The target is the nitrogen-fixing NifU domain protein from Geobacteraceae.

Target sequence: MAELFSTKIWDHARNPRNRGFLKDADVLVQAGDPDKGDALLYLLKIEAEQVLDARFLARGSATAVAASSVATELAIGKSLDEVLAIRHGAIAAALGGLPEDKMHCCQMAVSALHAAVQQYRGTAEEADTRLATGLGARG

Starting nanobody, numbered sequentially along its chain: DVQLVESGGGLVQPGGSLRLSCAASESIFSFMFMAWYRQGPGEQRELVAVIFENIVAGYADSVKGRFTISRDNAKNMVYLLMSNLRPEDTAVYYCNRPSLTPWGQGTQVTVSS

In silico complex, binder last:
Amino acid sequence: MAELFSTKIWDHARNPRNRGFLKDADVLVQAGDPDKGDALLYLLKIEAEQVLDARFLARGSATAVAASSVATELAIGKSLDEVLAIRHGAIAAALGGLPEDKMHCCQMAVSALHAAVQQYRGTAEEADTRLATGLGARG
Amino acid sequence: DVQLVESGGGLVQPGGSLRLSCAASESIFSFMFMAWYRQGPGEQRELVAVIFENIVAGYADSVKGRFTISRDNAKNMVYLLMSNLRPEDTAVYYCNRPSLTPWGQGTQVTVSS
């Protein structure tokens, strides 16, 4: 048995949903921690306050890819307020649970989705969640 | 924080080549996705190519096989080598760090028939 990860994690890591380019995206948000080897870009197409499409590009761990796969699935079809209501536990549950030391991948994915909504609405406060968490020099 | 200045555009015949350059004010490219975008007359800005470190993360289908994104961290530069240019590639080209960096002035590429 895969002692480290569930079959859902491996499915999403090996067959990620919505991985790819979205040239007509309305917002792009970086996510991840390059010091831990994860660098992710989320691309959202938004119409009438609803996520019409979501894609991601990735250089990251299996769990970062799997979390991004689920995050895009959860976001597509949602209103922006519904996206802001997504919590990392929903991603973890869709993956069948994660080891505690990998839970940060789900938190990162949710932070990226929330930042994308905030950036779309003209709020520039957390457009790069890695910089906001890793650069204490700004606050 | 990072200021990005695009250059290298110009007027070129169909089938020609140009190399666009993007100069950064500081050395942070190695940690971030960097991207080229373009905006044609009357069009919305569209994503063209994305690179992370020295690994290309993707190209728009319309430019695959013709455009090459690259970077040189020692020079704080990102490049877009464009070959086999077509009139449809006419646009202002922008380099940017997704999410945060304000847009620069861009560099005009005009492919005239």

All structures and binding effects described here are computed predictions, and none has been measured.

With G58M in place, predicted binding falls below that of the starting design, our first incumbent. Gly58, in the binder's CDR2, has no side chain and only grazes the target's Phe21. Methionine reaches Gly20, Phe21 and Leu57 of the target, but the nanobody shifts: its Met32 picks up the target's Ala39, while its Val50 loses the target's Leu41. The long side chain probably needs more room than is available, so its new contacts come at the expense of the fit elsewhere. The incumbent stays.

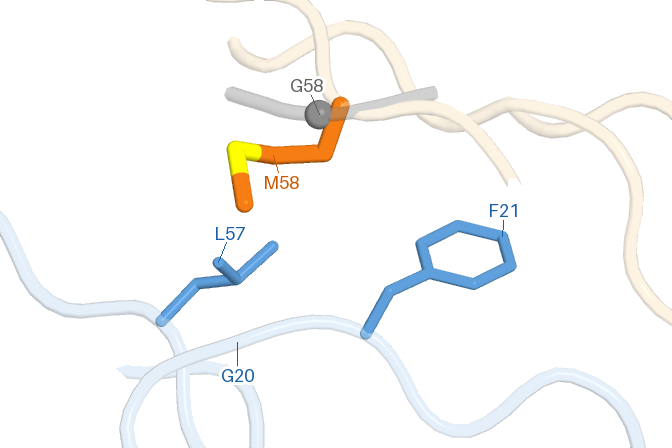
G58M beside the target's Gly20, Phe21 and Leu57, with the old residue in gray, the new side chain in orange and target residues in blue. In every panel, a dashed line is a polar contact in that particular model; the description keeps to bonds found in a majority of the models.

L100N leaves predicted binding about unchanged. Leu100, in the binder's CDR3, has no steady contact with the target in the incumbent. The polar asparagine rests against Gln119 on a target helix, and the binder's Met32 gains a contact with the target's Ala31. Neither addition seems to count for much, and leucine is kept.

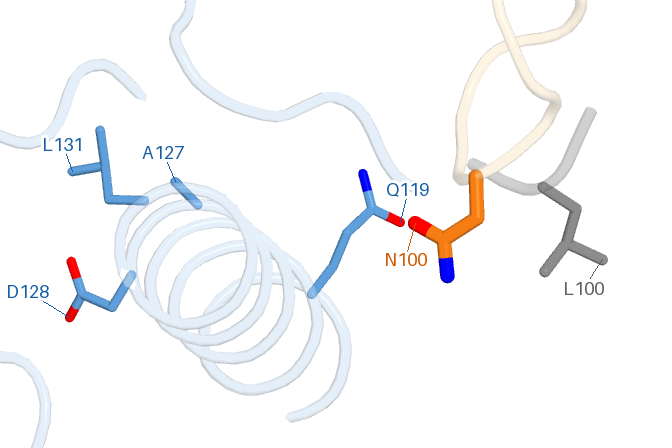
L100N with the target's Gln119, Ala127, Asp128 and Leu131.

In the model, the G58F variant binds the target far less strongly than the incumbent. Where glycine only brushed the target's Phe21, the aromatic ring presses against both Phe21 and Lys23, and the nanobody moves. The binder's Glu46 loses its salt bridge to Lys23, and its Leu47 loses both a backbone hydrogen bond with that lysine and a contact with the target's Leu28. The binder's Met32 gains a backbone hydrogen bond to the target's Gln30 and contacts with Ala31 and Gly32, evidently too little to compensate. The rigid ring appears to pry the framework away from the target's Lys23 loop, and the mutation is dropped.

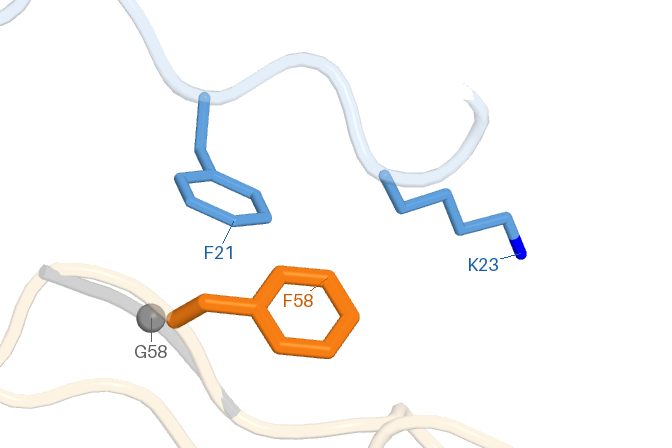
G58F with the target's Phe21 and Lys23, the old binder overlaid on the new pose.

Modelling L100R suggests essentially unchanged binding. Like the leucine it replaces, the arginine finds no steady partner on the target. A positive charge helps most when it is held against an acidic group, and no such pairing forms here. With hydrophobic, polar and charged side chains faring alike, binder position 100 looks tolerant, and the incumbent stands.

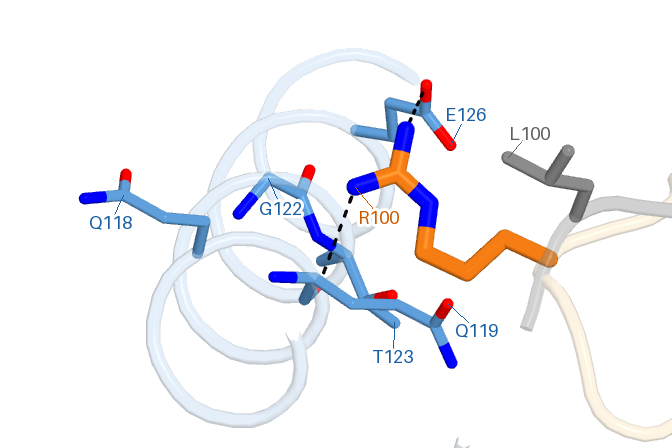
L100R with the target's Gln118, Gln119, Gly122, Thr123 and Glu126, the old binder overlaid on the new pose.

G58A is a predicted improvement on the incumbent. Alanine turns glycine's glancing touch into close contact with the target's Phe21 and Leu57. The pose adjusts here too, but no contacts are lost elsewhere. The three substitutions at this position suggest a small hydrophobic gap, which a methyl group fills and which methionine and phenylalanine overfill. The G58A design becomes the incumbent.

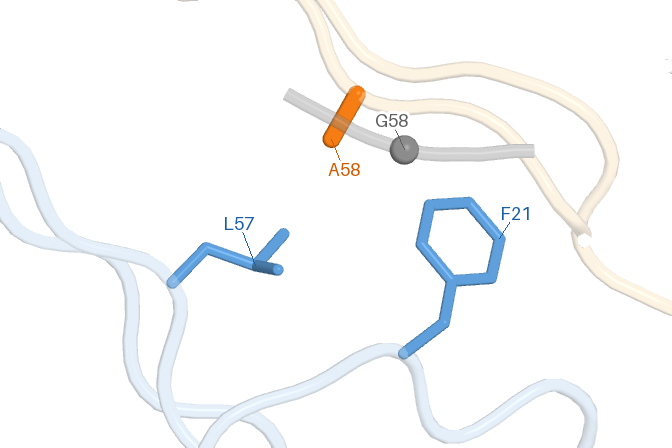
G58A with the target's Phe21 and Leu57.

The S99N variant's computed grip on the target is tighter than before. In the incumbent, Ser99 of the binder's CDR3 only skims the target's Gln119 and Thr123. Asparagine hydrogen-bonds to the backbone of the target's Asp26 and lies against Gln119. Elsewhere, the binder's Phe52 gains the target's Leu57, while its Val50 lets go of Phe21. The longer amide side chain plausibly reaches a backbone partner that serine cannot in this pose. S99N is carried forward alongside G58A.

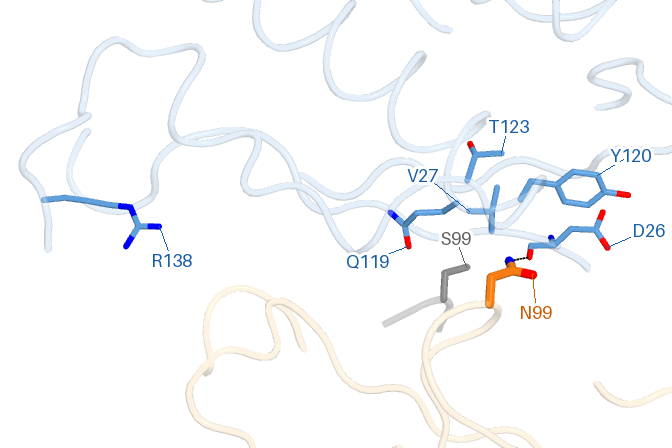
S99N with the target's Asp26, Val27, Gln119, Tyr120, Thr123 and Arg138.

With P98L in place, predicted binding falls sharply. Pro98, in the binder's CDR3, makes only light contact with the target's Asp26 and Gln119. Leucine reaches Gln30 and Leu41 instead, and the pose changes. The binder's Met32 and Phe33 gain the target's Pro34 and Leu40, respectively, but its Phe33 and Leu47 both lose Leu28, and its Val50 loses Leu41. Proline may hold the loop in a useful shape, or leucine may crowd its neighbours off the target's hydrophobic strands. The incumbent keeps its proline.

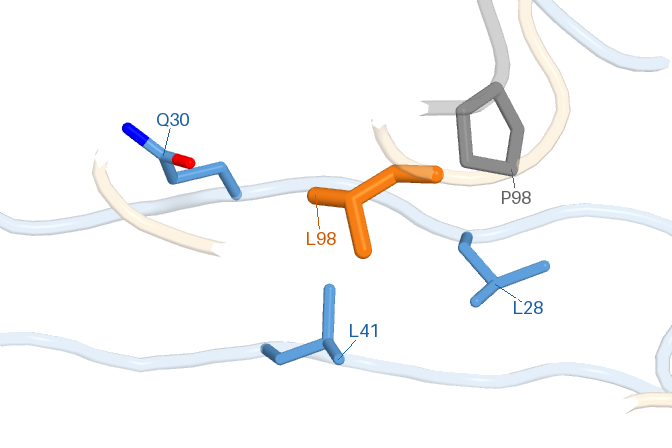
P98L with the target's Leu28, Gln30 and Leu41, the old binder overlaid on the new pose.

F33S greatly weakens modelled binding to the target. Phe33, in the binder's CDR1, lays its ring against the target's Leu28 and Leu41. Serine gives up both contacts and makes only a backbone hydrogen bond to the target's Gln30, while the binder's Asn99 loses touch with Gln119. A small polar residue cannot cover two leucines, and the lost hydrophobic burial likely outweighs the new bond. Phenylalanine stays.

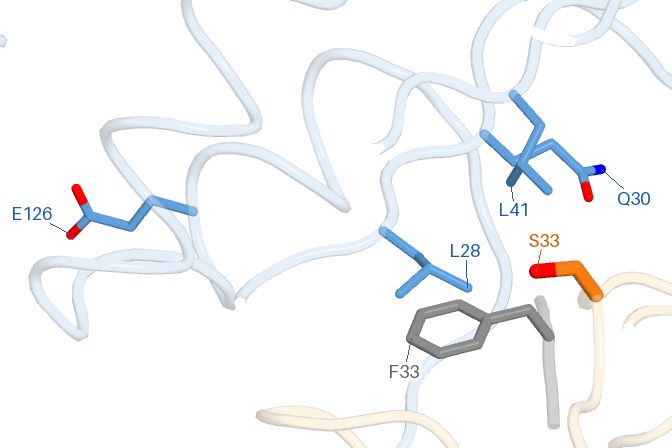
F33S with the target's Leu28, Gln30, Leu41 and Glu126.

The S30A variant is expected to bind about as strongly as the incumbent. Neither serine nor alanine at this CDR1 position of the binder makes steady contact with the target. The hydroxyl seems dispensable, but removing it brings no benefit, so the mutation is not adopted.

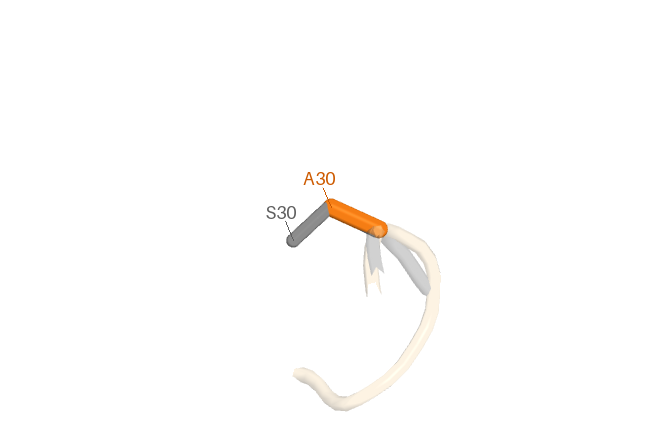
S30A, with the old binder overlaid on the new pose and no target residue near enough to draw.

Modelling F31A suggests much poorer binding. Phe31, also in the binder's CDR1, has no steady target contact, and alanine only brushes the target's Gln30. The larger changes occur elsewhere: the binder's Pro98 gains the target's Leu28, but in CDR2 its Phe52 loses Leu57 and its Glu53 loses Ala39. One reading is that the ring supports the binding loops from within the nanobody, so a residue can matter without touching the target. The incumbent is retained.

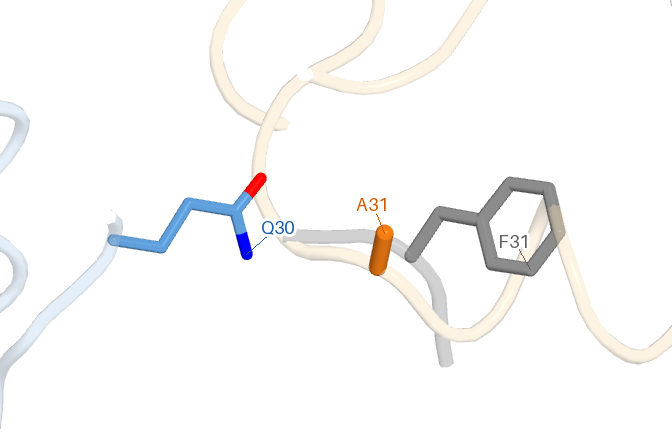
F31A with the target's Gln30, the old binder overlaid on the new pose.

E53Q is a large predicted step back from the incumbent. Glu53, in the binder's CDR2, hydrogen-bonds to the target's Gln30 and sits against Gln30, Pro34 and Ala39. Glutamine, although almost the same size, holds none of these contacts steadily. The mutation removes a negative charge and swaps an accepting oxygen for a donating amide nitrogen, so the site may depend on the carboxylate's particular hydrogen bonding. Glutamate is kept.

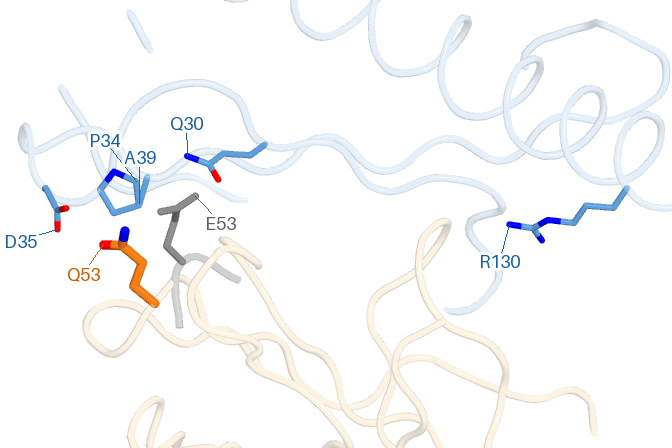
E53Q with the target's Gln30, Pro34, Asp35, Ala39 and Arg130.

The Y59Q variant's modelled grip on the target is looser than before. Tyrosine and glutamine at this CDR2 position both just graze the target's Phe21, yet the nanobody settles differently. Its Phe31 gains a backbone hydrogen bond to the target's Gln30 and contacts with Asp33 and Pro34. Meanwhile, the binder's Met32, Phe33 and Phe52 lose the target's Gln30, Leu28 and Leu41, respectively. The tyrosine may help position the binding surface, though its own contact does not show how. The mutation is discarded.

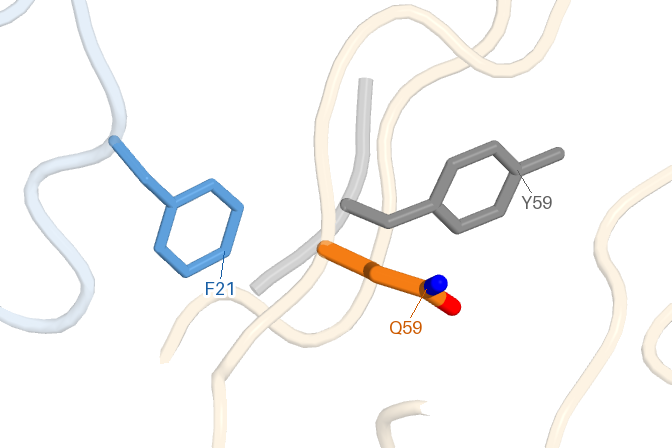
Y59Q with the target's Phe21.

With V50A in place, predicted binding drops steeply. Val50, in the binder's CDR2, rests against the target's Leu41. With alanine, the model finds no reliable arrangement of the two proteins, so the new contacts cannot be interpreted. Removing two methyl groups may leave a cavity in the hydrophobic centre of the interface. Valine remains.

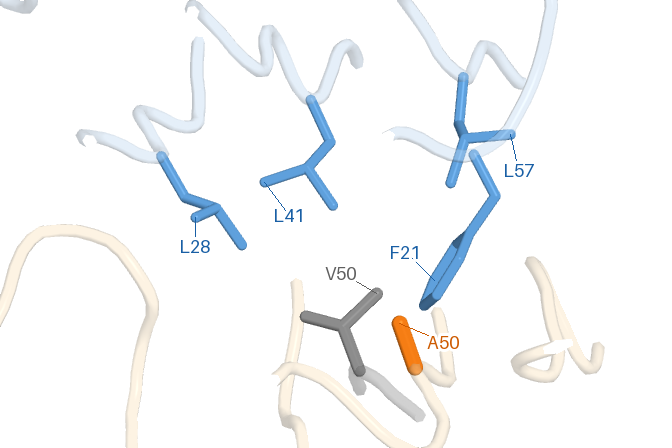
V50A with the target's Phe21, Leu28, Leu41 and Leu57.

I55V weakens predicted binding to the target. Ile55, in the binder's CDR2, makes faint contact with the target's Arg59, and the shorter valine has no steady contact at all. The pose shifts, bringing the binder's Met32 against the target's Pro34 and its Val50 against Phe21. These small changes do not clearly explain the decline, and the incumbent holds.

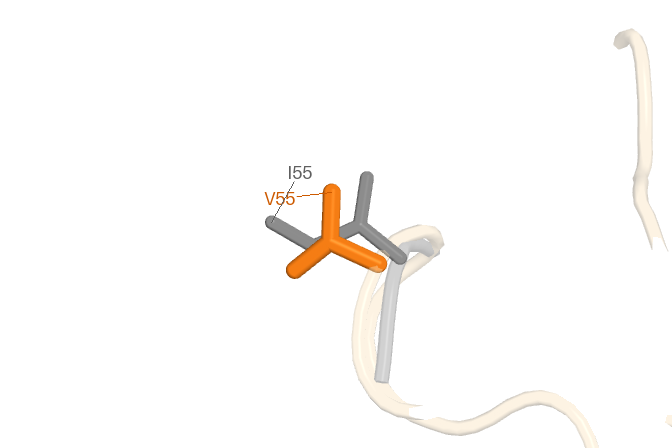
I55V, with the old binder overlaid on the new pose and no target residue near enough to draw.

The V56I variant is predicted to bind more strongly than the incumbent. Valine at this CDR2 position of the binder already lies against the target's Arg59, and isoleucine keeps that contact, while the binder's Asn99 gains the target's Tyr120. The extra carbon may fit more snugly along the nonpolar stretch of the arginine side chain, although the contacts alone do not establish this. V56I is carried forward.

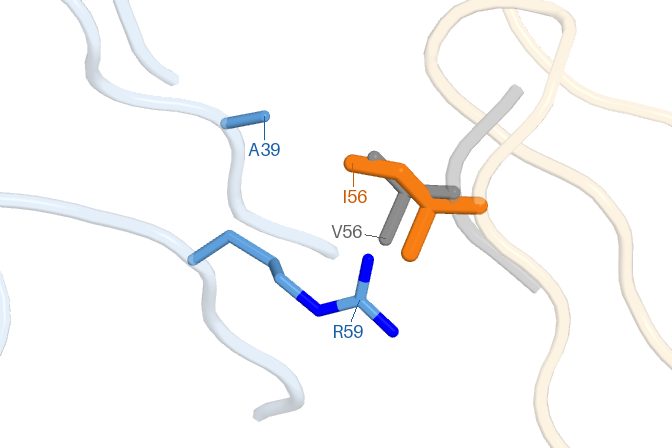
V56I with the target's Ala39 and Arg59.

The best design overall is V56I+G58A+S99N. It has a confidently modelled interface and is predicted to bind far better than the starting nanobody.

Final sequence: DVQLVESGGGLVQPGGSLRLSCAASESIFSFMFMAWYRQGPGEQRELVAVIFENIIAAYADSVKGRFTISRDNAKNMVYLLMSNLRPEDTAVYYCNRPNLTPWGQGTQVTVSS

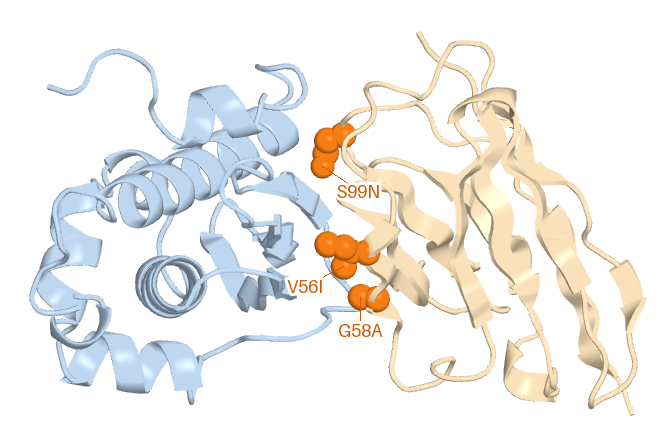
The whole final complex, with the target in pale blue, the binder in pale orange and the side chains that differ from the start as orange spheres.

For this target, the predictions favor a binder that covers the hydrophobic patch of Phe21, Leu28, Leu41 and Leu57 with closely fitting side chains. On the binder, that means aromatic rings at 33 and 52, valine at 50, leucine at 47, and alanine at 58, where there appears to be room for little more than a methyl group. Isoleucine is preferred at binder position 56, against the target's Arg59.

Around the patch, the models favor well-placed polar groups: the binder's Glu53 at the target's Gln30, its Asn99 at the backbone of Asp26, and its Glu46 and Leu47 backbone at Lys23. The final model also pairs the binder's Arg97 with the target's Glu126, though no design tests that salt bridge.

The predictions argue against adding bulk beyond alanine at binder position 58, shrinking Phe33 or Val50, and neutralizing Glu53. They also favor keeping the binder's Phe31, Ile55, Tyr59 and Pro98, despite their sparse direct contacts, while positions 30 and 100 tolerate the substitutions tried. Above all, they favor small additions that preserve the existing fit over larger ones that gain contacts by displacing it.